User: The target is the Spo0E like sporulation regulatory protein from Clostridium.

Target sequence: MIIRKCRKKIKIKRALLNFLLNYLPVNNKLILFISKDLDKIISQYQNYIYKNHIRKNIRSNQLKKVA

Starting nanobody, numbered sequentially: EVQLVESGGGLVQPGGSLRLSCAASGRTSNIVLMAWYRQAPGKGRELVAGIDDDGRTFYADSVKGRFTISRDNAKNTLYLQMNSLRPEDTAVYYCAAFSYVLDDDDDDYFEFSAYWGQGTLVTVSS

Here is the predicted structure of the unmutated complex.
Amino acid sequence: MIIRKCRKKIKIKRALLNFLLNYLPVNNKLILFISKDLDKIISQYQNYIYKNHIRKNIRSNQLKKVA
Amino acid sequence: EVQLVESGGGLVQPGGSLRLSCAASGRTSNIVLMAWYRQAPGKGRELVAGIDDDGRTFYADSVKGRFTISRDNAKNTLYLQMNSLRPEDTAVYYCAAFSYVLDDDDDDYFEFSAYWGQGTLVTVSS
Repeated sequence: MIIRKCRKKIKIKRALLNFLLNYLPVNNKLILFISKDLDKIISQYQNYIYKNHIRKNIRSNQLKKVA
Repeated sequence: EVQLVESGGGLVQPGGSLRLSCAASGRTSNIVLMAWYRQAPGKGRELVAGIDDDGRTFYADSVKGRFTISRDNAKNTLYLQMNSLRPEDTAVYYCAAFSYVLDDDDDDYFEFSAYWGQGTLVTVSS
């Protein structure tokens, strides 16, 4: 449920960004703010997926290898 | 469906101040972004300032430092405080709200809708 809500939020914000790009240039501050917010949400979602998938590898040292 | 009503426009001298209000009603819970746009005679509509559902704000370069957008969620009201007004700020100011709608069923179908007020005129002249 939480993962599905987060994925849906990402999909909606991505669609909003695409909608607004019909009216605003890519370097507009509104576009940049939405894009940065989307990146943050995507990062939070990916971290949640990673933690659920990697149970036996809890040490923080392993997170460096994913970068 | 969202209805937007702007108010607070008027005639003001250069260097003066004005505060615009936009009352939102209807299905306001789906709004993800509210903004002020303006349209000067013979020009296209341009973005002035916006505020998202997390309270983050952004401004056009031409108004940064002079205008402040804010929102009162309890009253569903958007504000634009305009200070140090210049003749080039003369325009009809429009409130906009952007929302999403899930269509039909639980499938991942959705639409973005833009809602606009009727506008409020701001004239900056001596």

Advisor: All structures and outcomes here are model predictions, not laboratory measurements.

User: What does p.Asp108Thr do in the binder's CDR3 loop?

Advisor: The starting design has no reliable pose, so Asp108 has no assignable contacts. The variant is level by the score and just as uncertainly placed. The starting design remains the template.

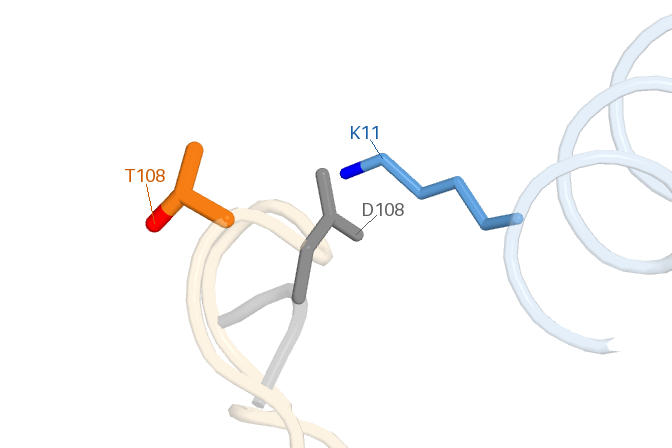
Substitution p.Asp108Thr with target Lys11, showing the old side chain gray, the new one orange and the target blue. In every panel, a dashed line is a polar contact in that particular model; the text counts only contacts that most of the models share.

User: What about p.Asp52Asn/p.Phe98Tyr, in CDR2 and CDR3?

Advisor: Neither old residue has dependable contacts. This variant is far superior by the score and becomes the template. Asn52 rests against target Phe33 and hydrogen-bonds to target Asp37, while Tyr98 meets target Leu16 and Leu20. Removing a negative charge beside that aspartate plausibly helps, but the substitutions are not separated.

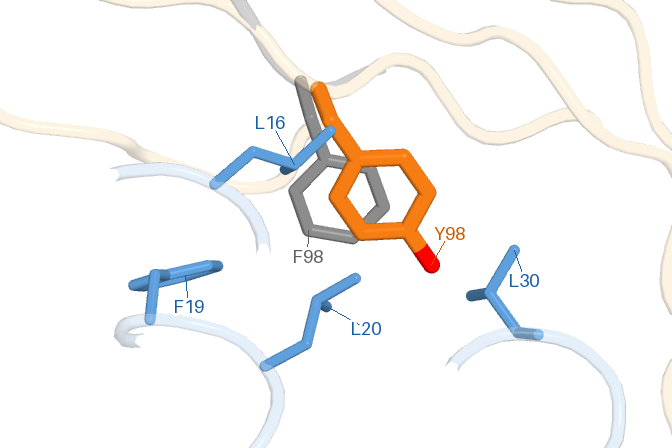
Substitution p.Phe98Tyr with target Leu16, Phe19 and Leu20.

User: And p.Phe58Val, in CDR2?

Advisor: Phe58 touches target Leu30 and Phe33. Valine is superior by the score and is carried forward. It keeps only target Phe33, while binder Tyr98 gains target Phe19. A smaller side chain may let the binder settle more comfortably.

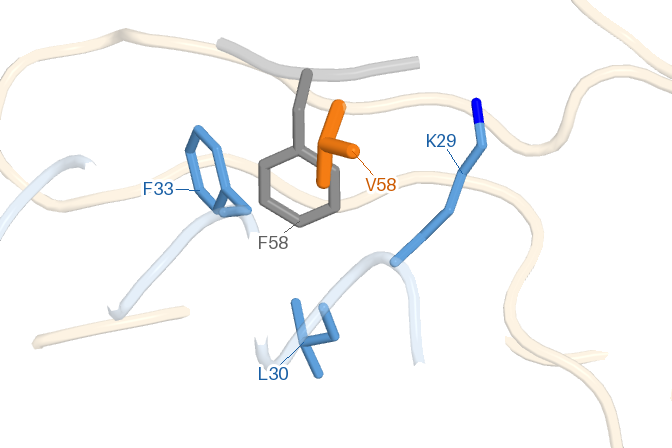
Substitution p.Phe58Val with target Lys29, Leu30 and Phe33.

User: How does p.Val58Phe/p.Tyr100Phe fare?

Advisor: Val58 contacts target Phe33, and Tyr100 in CDR3 contacts target Ile12. The pair is inferior by the score. Phe58 regains target Leu30 and Phe100 keeps its partner, but binder Leu33 loses target Ile34. The restored ring at 58 is the likely cost, since it reverses the preceding gain.

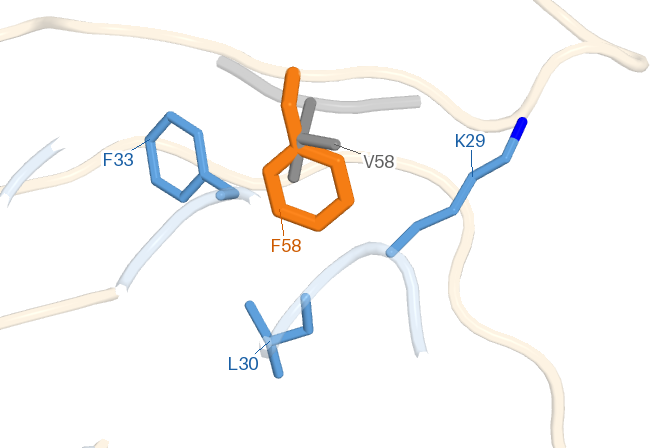
Substitution p.Val58Phe with target Lys29, Leu30 and Phe33.

User: What happens with p.Tyr98Phe/p.Phe112Leu, both in CDR3?

Advisor: Both old residues touch target Leu16 and Phe19; Tyr98 also reaches target Leu20, and Phe112 target Ile12 and Ala15. By the score, the result is far inferior. Phe98 keeps its neighbours, Leu112 loses target Ile12, and nearby loop contacts shift. Either the missing hydroxyl or the reduced hydrophobic coverage could matter.

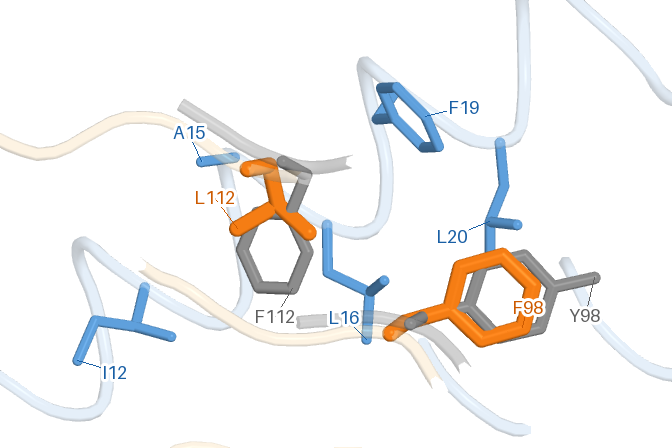
Substitutions p.Tyr98Phe/p.Phe112Leu with target Ile12, Leu16, Phe19 and Leu20.

User: And p.Asn52Asp/p.Val58Asp?

Advisor: Both old residues lie against target Phe33, and Asn52 hydrogen-bonds to target Asp37. This variant is far inferior by the score. Asp52 forms a salt bridge with target Lys13 but sits near the like-charged target Asp37, while Asp58 puts a charge against target Phe33. Repulsion and the cost of shedding water probably outweigh the bridge.

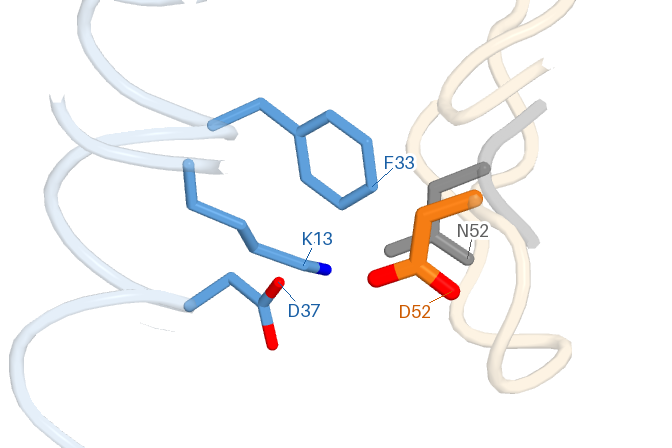
Substitution p.Asn52Asp with target Lys13, Phe33 and Asp37.

User: What of p.Val32Ile/p.Asp54Lys, in CDR1 and CDR2?

Advisor: Val32 touches target Ile12, and Asp54 lies near target Asp37. The combination proves inferior by the score. Ile32 adds target Leu16, but Lys54 approaches target Lys9, so the charge reversal may simply exchange one repulsion for another.

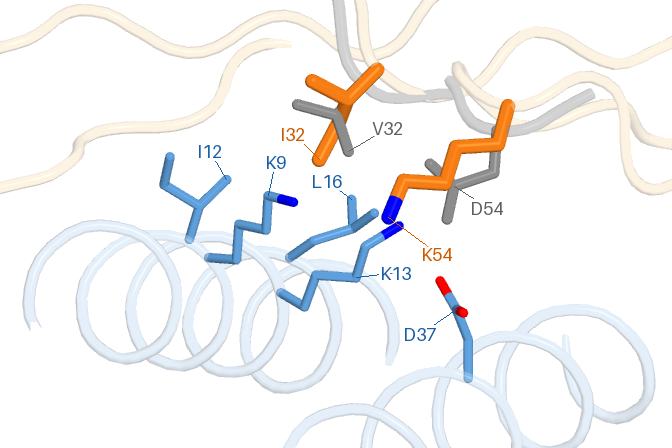
Substitutions p.Val32Ile/p.Asp54Lys with target Lys9, Ile12, Leu16 and Asp37.

User: How about p.Arg56Lys/p.Tyr100Ala?

Advisor: Arg56 in CDR2 leans on target Phe33 and forms a salt bridge with target Asp37; Tyr100 meets target Ile12. By the score, this variant comes out inferior. Lys56 preserves both interactions, but Ala100 makes no lasting contact and binder Phe110 loses target Lys8. Looser CDR3 packing is a possible cause.

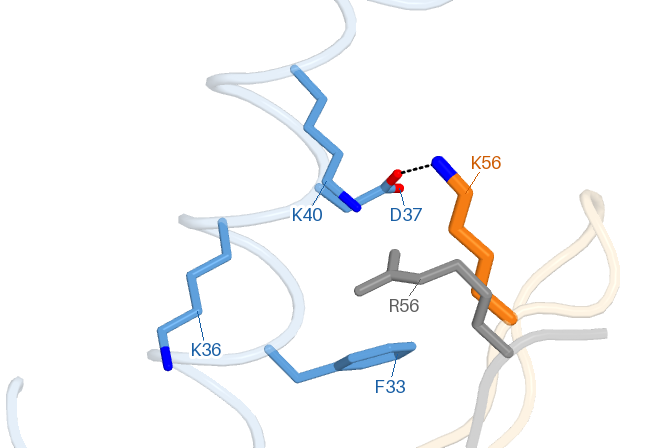
Substitution p.Arg56Lys with target Phe33, Lys36, Asp37 and Lys40.

User: And p.Val58Trp alone?

Advisor: Val58 touches just target Phe33. Tryptophan is far inferior by the score, although it keeps that contact and adds target Lys29. Its rigid double ring is probably too bulky here.

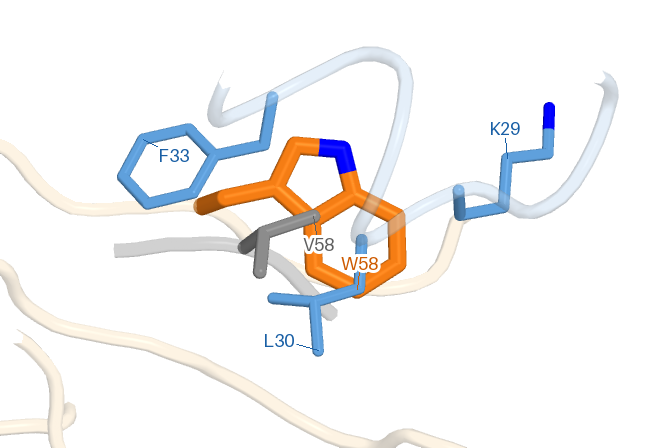
Substitution p.Val58Trp with target Lys29, Leu30 and Phe33.

User: What does p.Val58Leu/p.Asp108Thr give?

Advisor: Val58 sits on target Phe33, and Asp108 forms a salt bridge with target Lys11. Superior by the score, this variant becomes the template. Leu58 spans target Lys29, Leu30 and Phe33, and binder Arg56 gains a hydrogen bond to that phenylalanine's backbone. Thr108 only grazes target Lys11. Leucine may offer reach without a ring's bulk, though its contribution is not isolated.

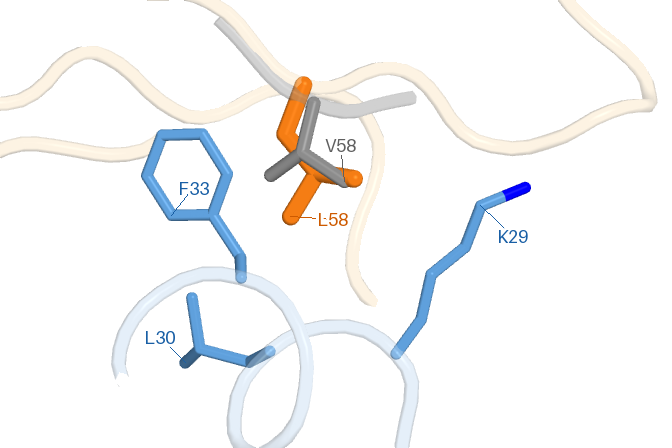
Substitution p.Val58Leu with target Lys29, Leu30 and Phe33.

User: What about p.Val32Ile/p.Phe112Pro?

Advisor: Val32 contacts target Ile12 and Lys13; Phe112 covers target Ile12, Ala15, Leu16 and Phe19. The outcome is far inferior by the score. Ile32 trades target Lys13 for Leu16, Pro112 loses target Ile12, and binder Tyr98 and Ala114 leave target Phe19. Proline may distort the loop as well as covering less surface.

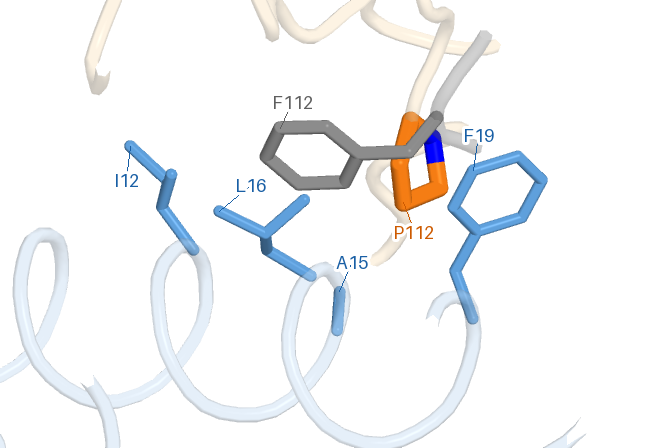
Substitution p.Phe112Pro with target Ile12, Ala15, Leu16 and Phe19.

User: And p.Asn52Phe/p.Leu58Phe?

Advisor: Asn52 engages target Phe33 and Asp37, and Leu58 target Lys29, Leu30 and Phe33. Together the substitutions are far inferior by the score. Phe52 touches target Leu30, Phe33 and Ile34 but cannot supply the hydrogen bond, and Phe58 loses target Phe33. The missing bond and crowding may both contribute.

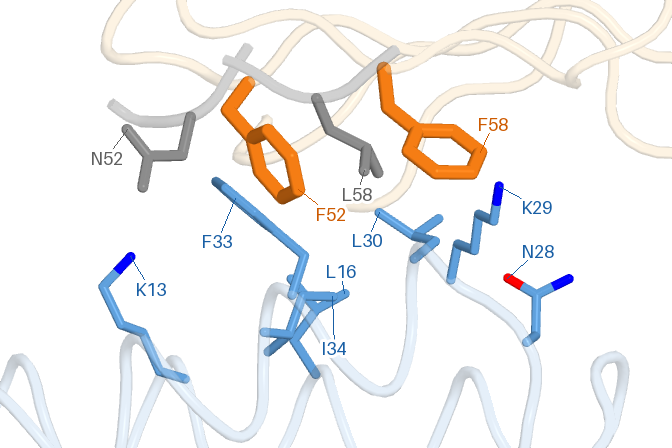
Substitutions p.Asn52Phe/p.Leu58Phe with target Lys29, Leu30, Phe33 and Ile34.

User: How does p.Asn52Asp/p.Leu58Tyr compare with the template?

Advisor: Again, Asn52 bonds to target Asp37 and Leu58 spans target Lys29, Leu30 and Phe33. By the score, the variant is far inferior. Asp52 pairs with target Lys13 but faces target Asp37, and Tyr58 loses target Leu30. This fits charge repulsion combined with an ill-suited ring.

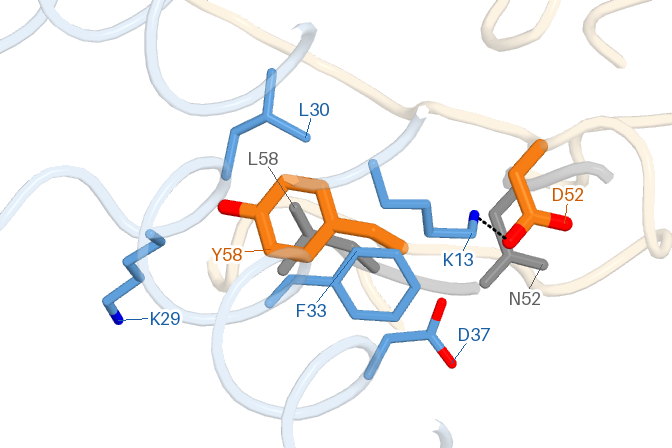
Substitutions p.Asn52Asp/p.Leu58Tyr with target Lys13, Leu30, Phe33 and Asp37.

User: What of p.Leu33Asp/p.Asp107Gly, in CDR1 and CDR3?

Advisor: Binder Leu33 nestles among target Leu16, Leu30 and Ile34. Asp107 touches target Lys8, and its backbone hydrogen-bonds to target Lys11. The score is essentially unchanged, so the template stays. Asp33 keeps target Leu16 and bridges to target Lys13, though near target Asp37; Gly107 hardly reaches target Lys11. The new salt bridge may offset the losses.

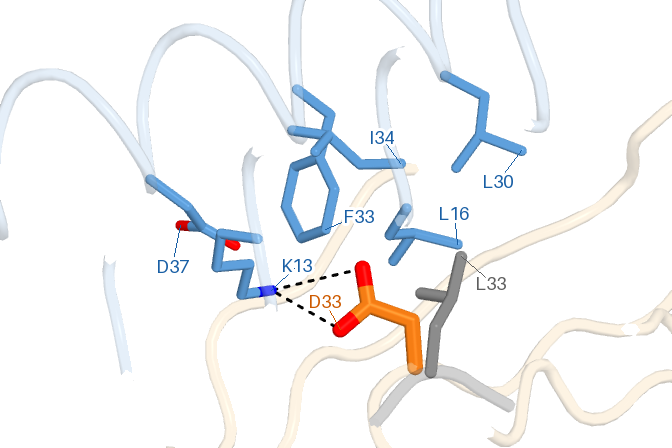
Substitution p.Leu33Asp with target Lys13, Leu16, Ile34 and Asp37.

User: What does p.Asn52Asp/p.Phe112Pro do?

Advisor: Asn52 engages target Phe33 and Asp37, and Phe112 covers target Ile12, Ala15, Leu16 and Phe19. This pair is far inferior by the score. Asp52 bridges to target Lys13 but again confronts target Asp37, and Pro112 loses target Ile12. Repulsion and loop strain could each be responsible.

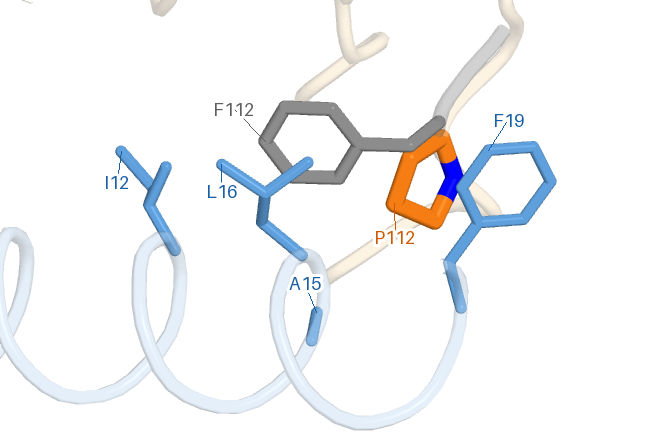
Substitution p.Phe112Pro with target Ile12, Ala15, Leu16 and Phe19.

User: And p.Tyr100Phe by itself?

Advisor: Tyr100 rests on target Ile12. The variant is comparable by the score and is not adopted. Phe100 makes the same contact, suggesting that the hydroxyl is dispensable.

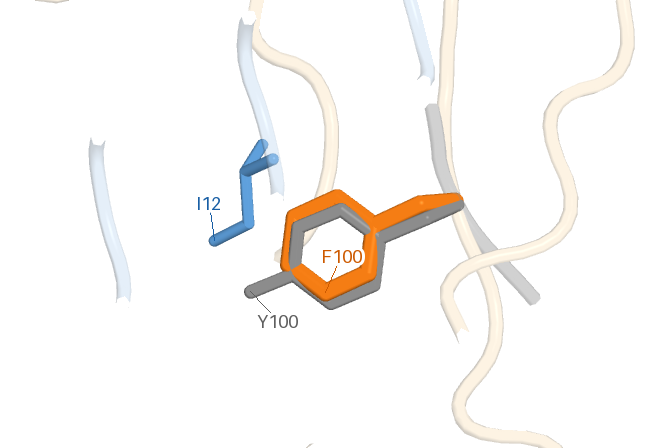
Substitution p.Tyr100Phe with target Ile12.

User: What about p.Asp54Glu/p.Phe110Trp?

Advisor: Asp54 has no persistent partner in this template, while Phe110 in CDR3 touches target Lys8, Lys11 and Ile12. The variant is inferior by the score. Glu54 gains a salt bridge with target Lys9, but Trp110 has no stable contact, suggesting that the larger ring does not fit.

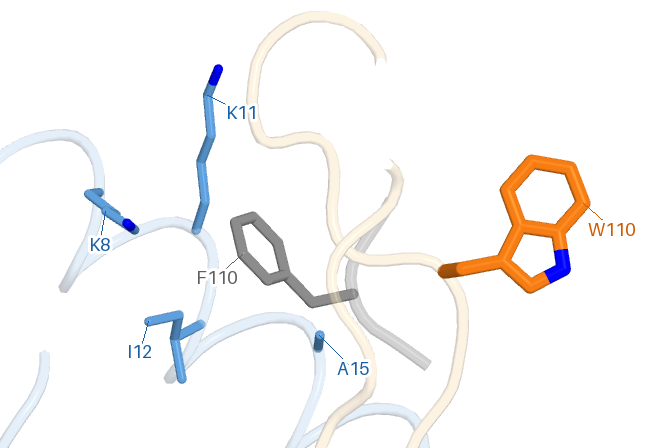
Substitution p.Phe110Trp with target Lys8, Lys11, Ile12 and Ala15.

User: Which design is best overall?

Advisor: The one carrying p.Asp52Asn/p.Phe58Leu/p.Phe98Tyr/p.Asp108Thr. It is far superior to the start by the score, with a moderately confident predicted interface.

Its sequence: EVQLVESGGGLVQPGGSLRLSCAASGRTSNIVLMAWYRQAPGKGRELVAGINDDGRTLYADSVKGRFTISRDNAKNTLYLQMNSLRPEDTAVYYCAAYSYVLDDDDDTYFEFSAYWGQGTLVTVSS

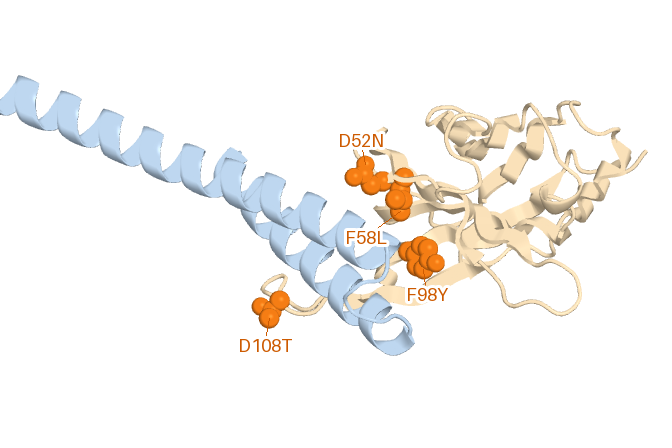
The whole complex, with the target pale blue, the binder pale orange and the substituted side chains as orange spheres.

User: What does this target want from a binder?

Advisor: The predictions favor aromatic CDR3 side chains along the helical surface from target Lys8 to Leu20: binder Tyr98, Phe110 and Phe112, with tyrosine or phenylalanine at 100. Around target Phe33 and Asp37, they favor a neutral hydrogen-bond donor at binder position 52, a positive residue at 56 and a modest aliphatic one, such as leucine, at 58.

They disfavor aromatic rings at 58 and, on evidence from paired substitutions only, aspartate or phenylalanine at 52, alanine at 100, tryptophan at 110, and leucine or proline at 112. An extra salt bridge does not by itself promise stronger predicted binding.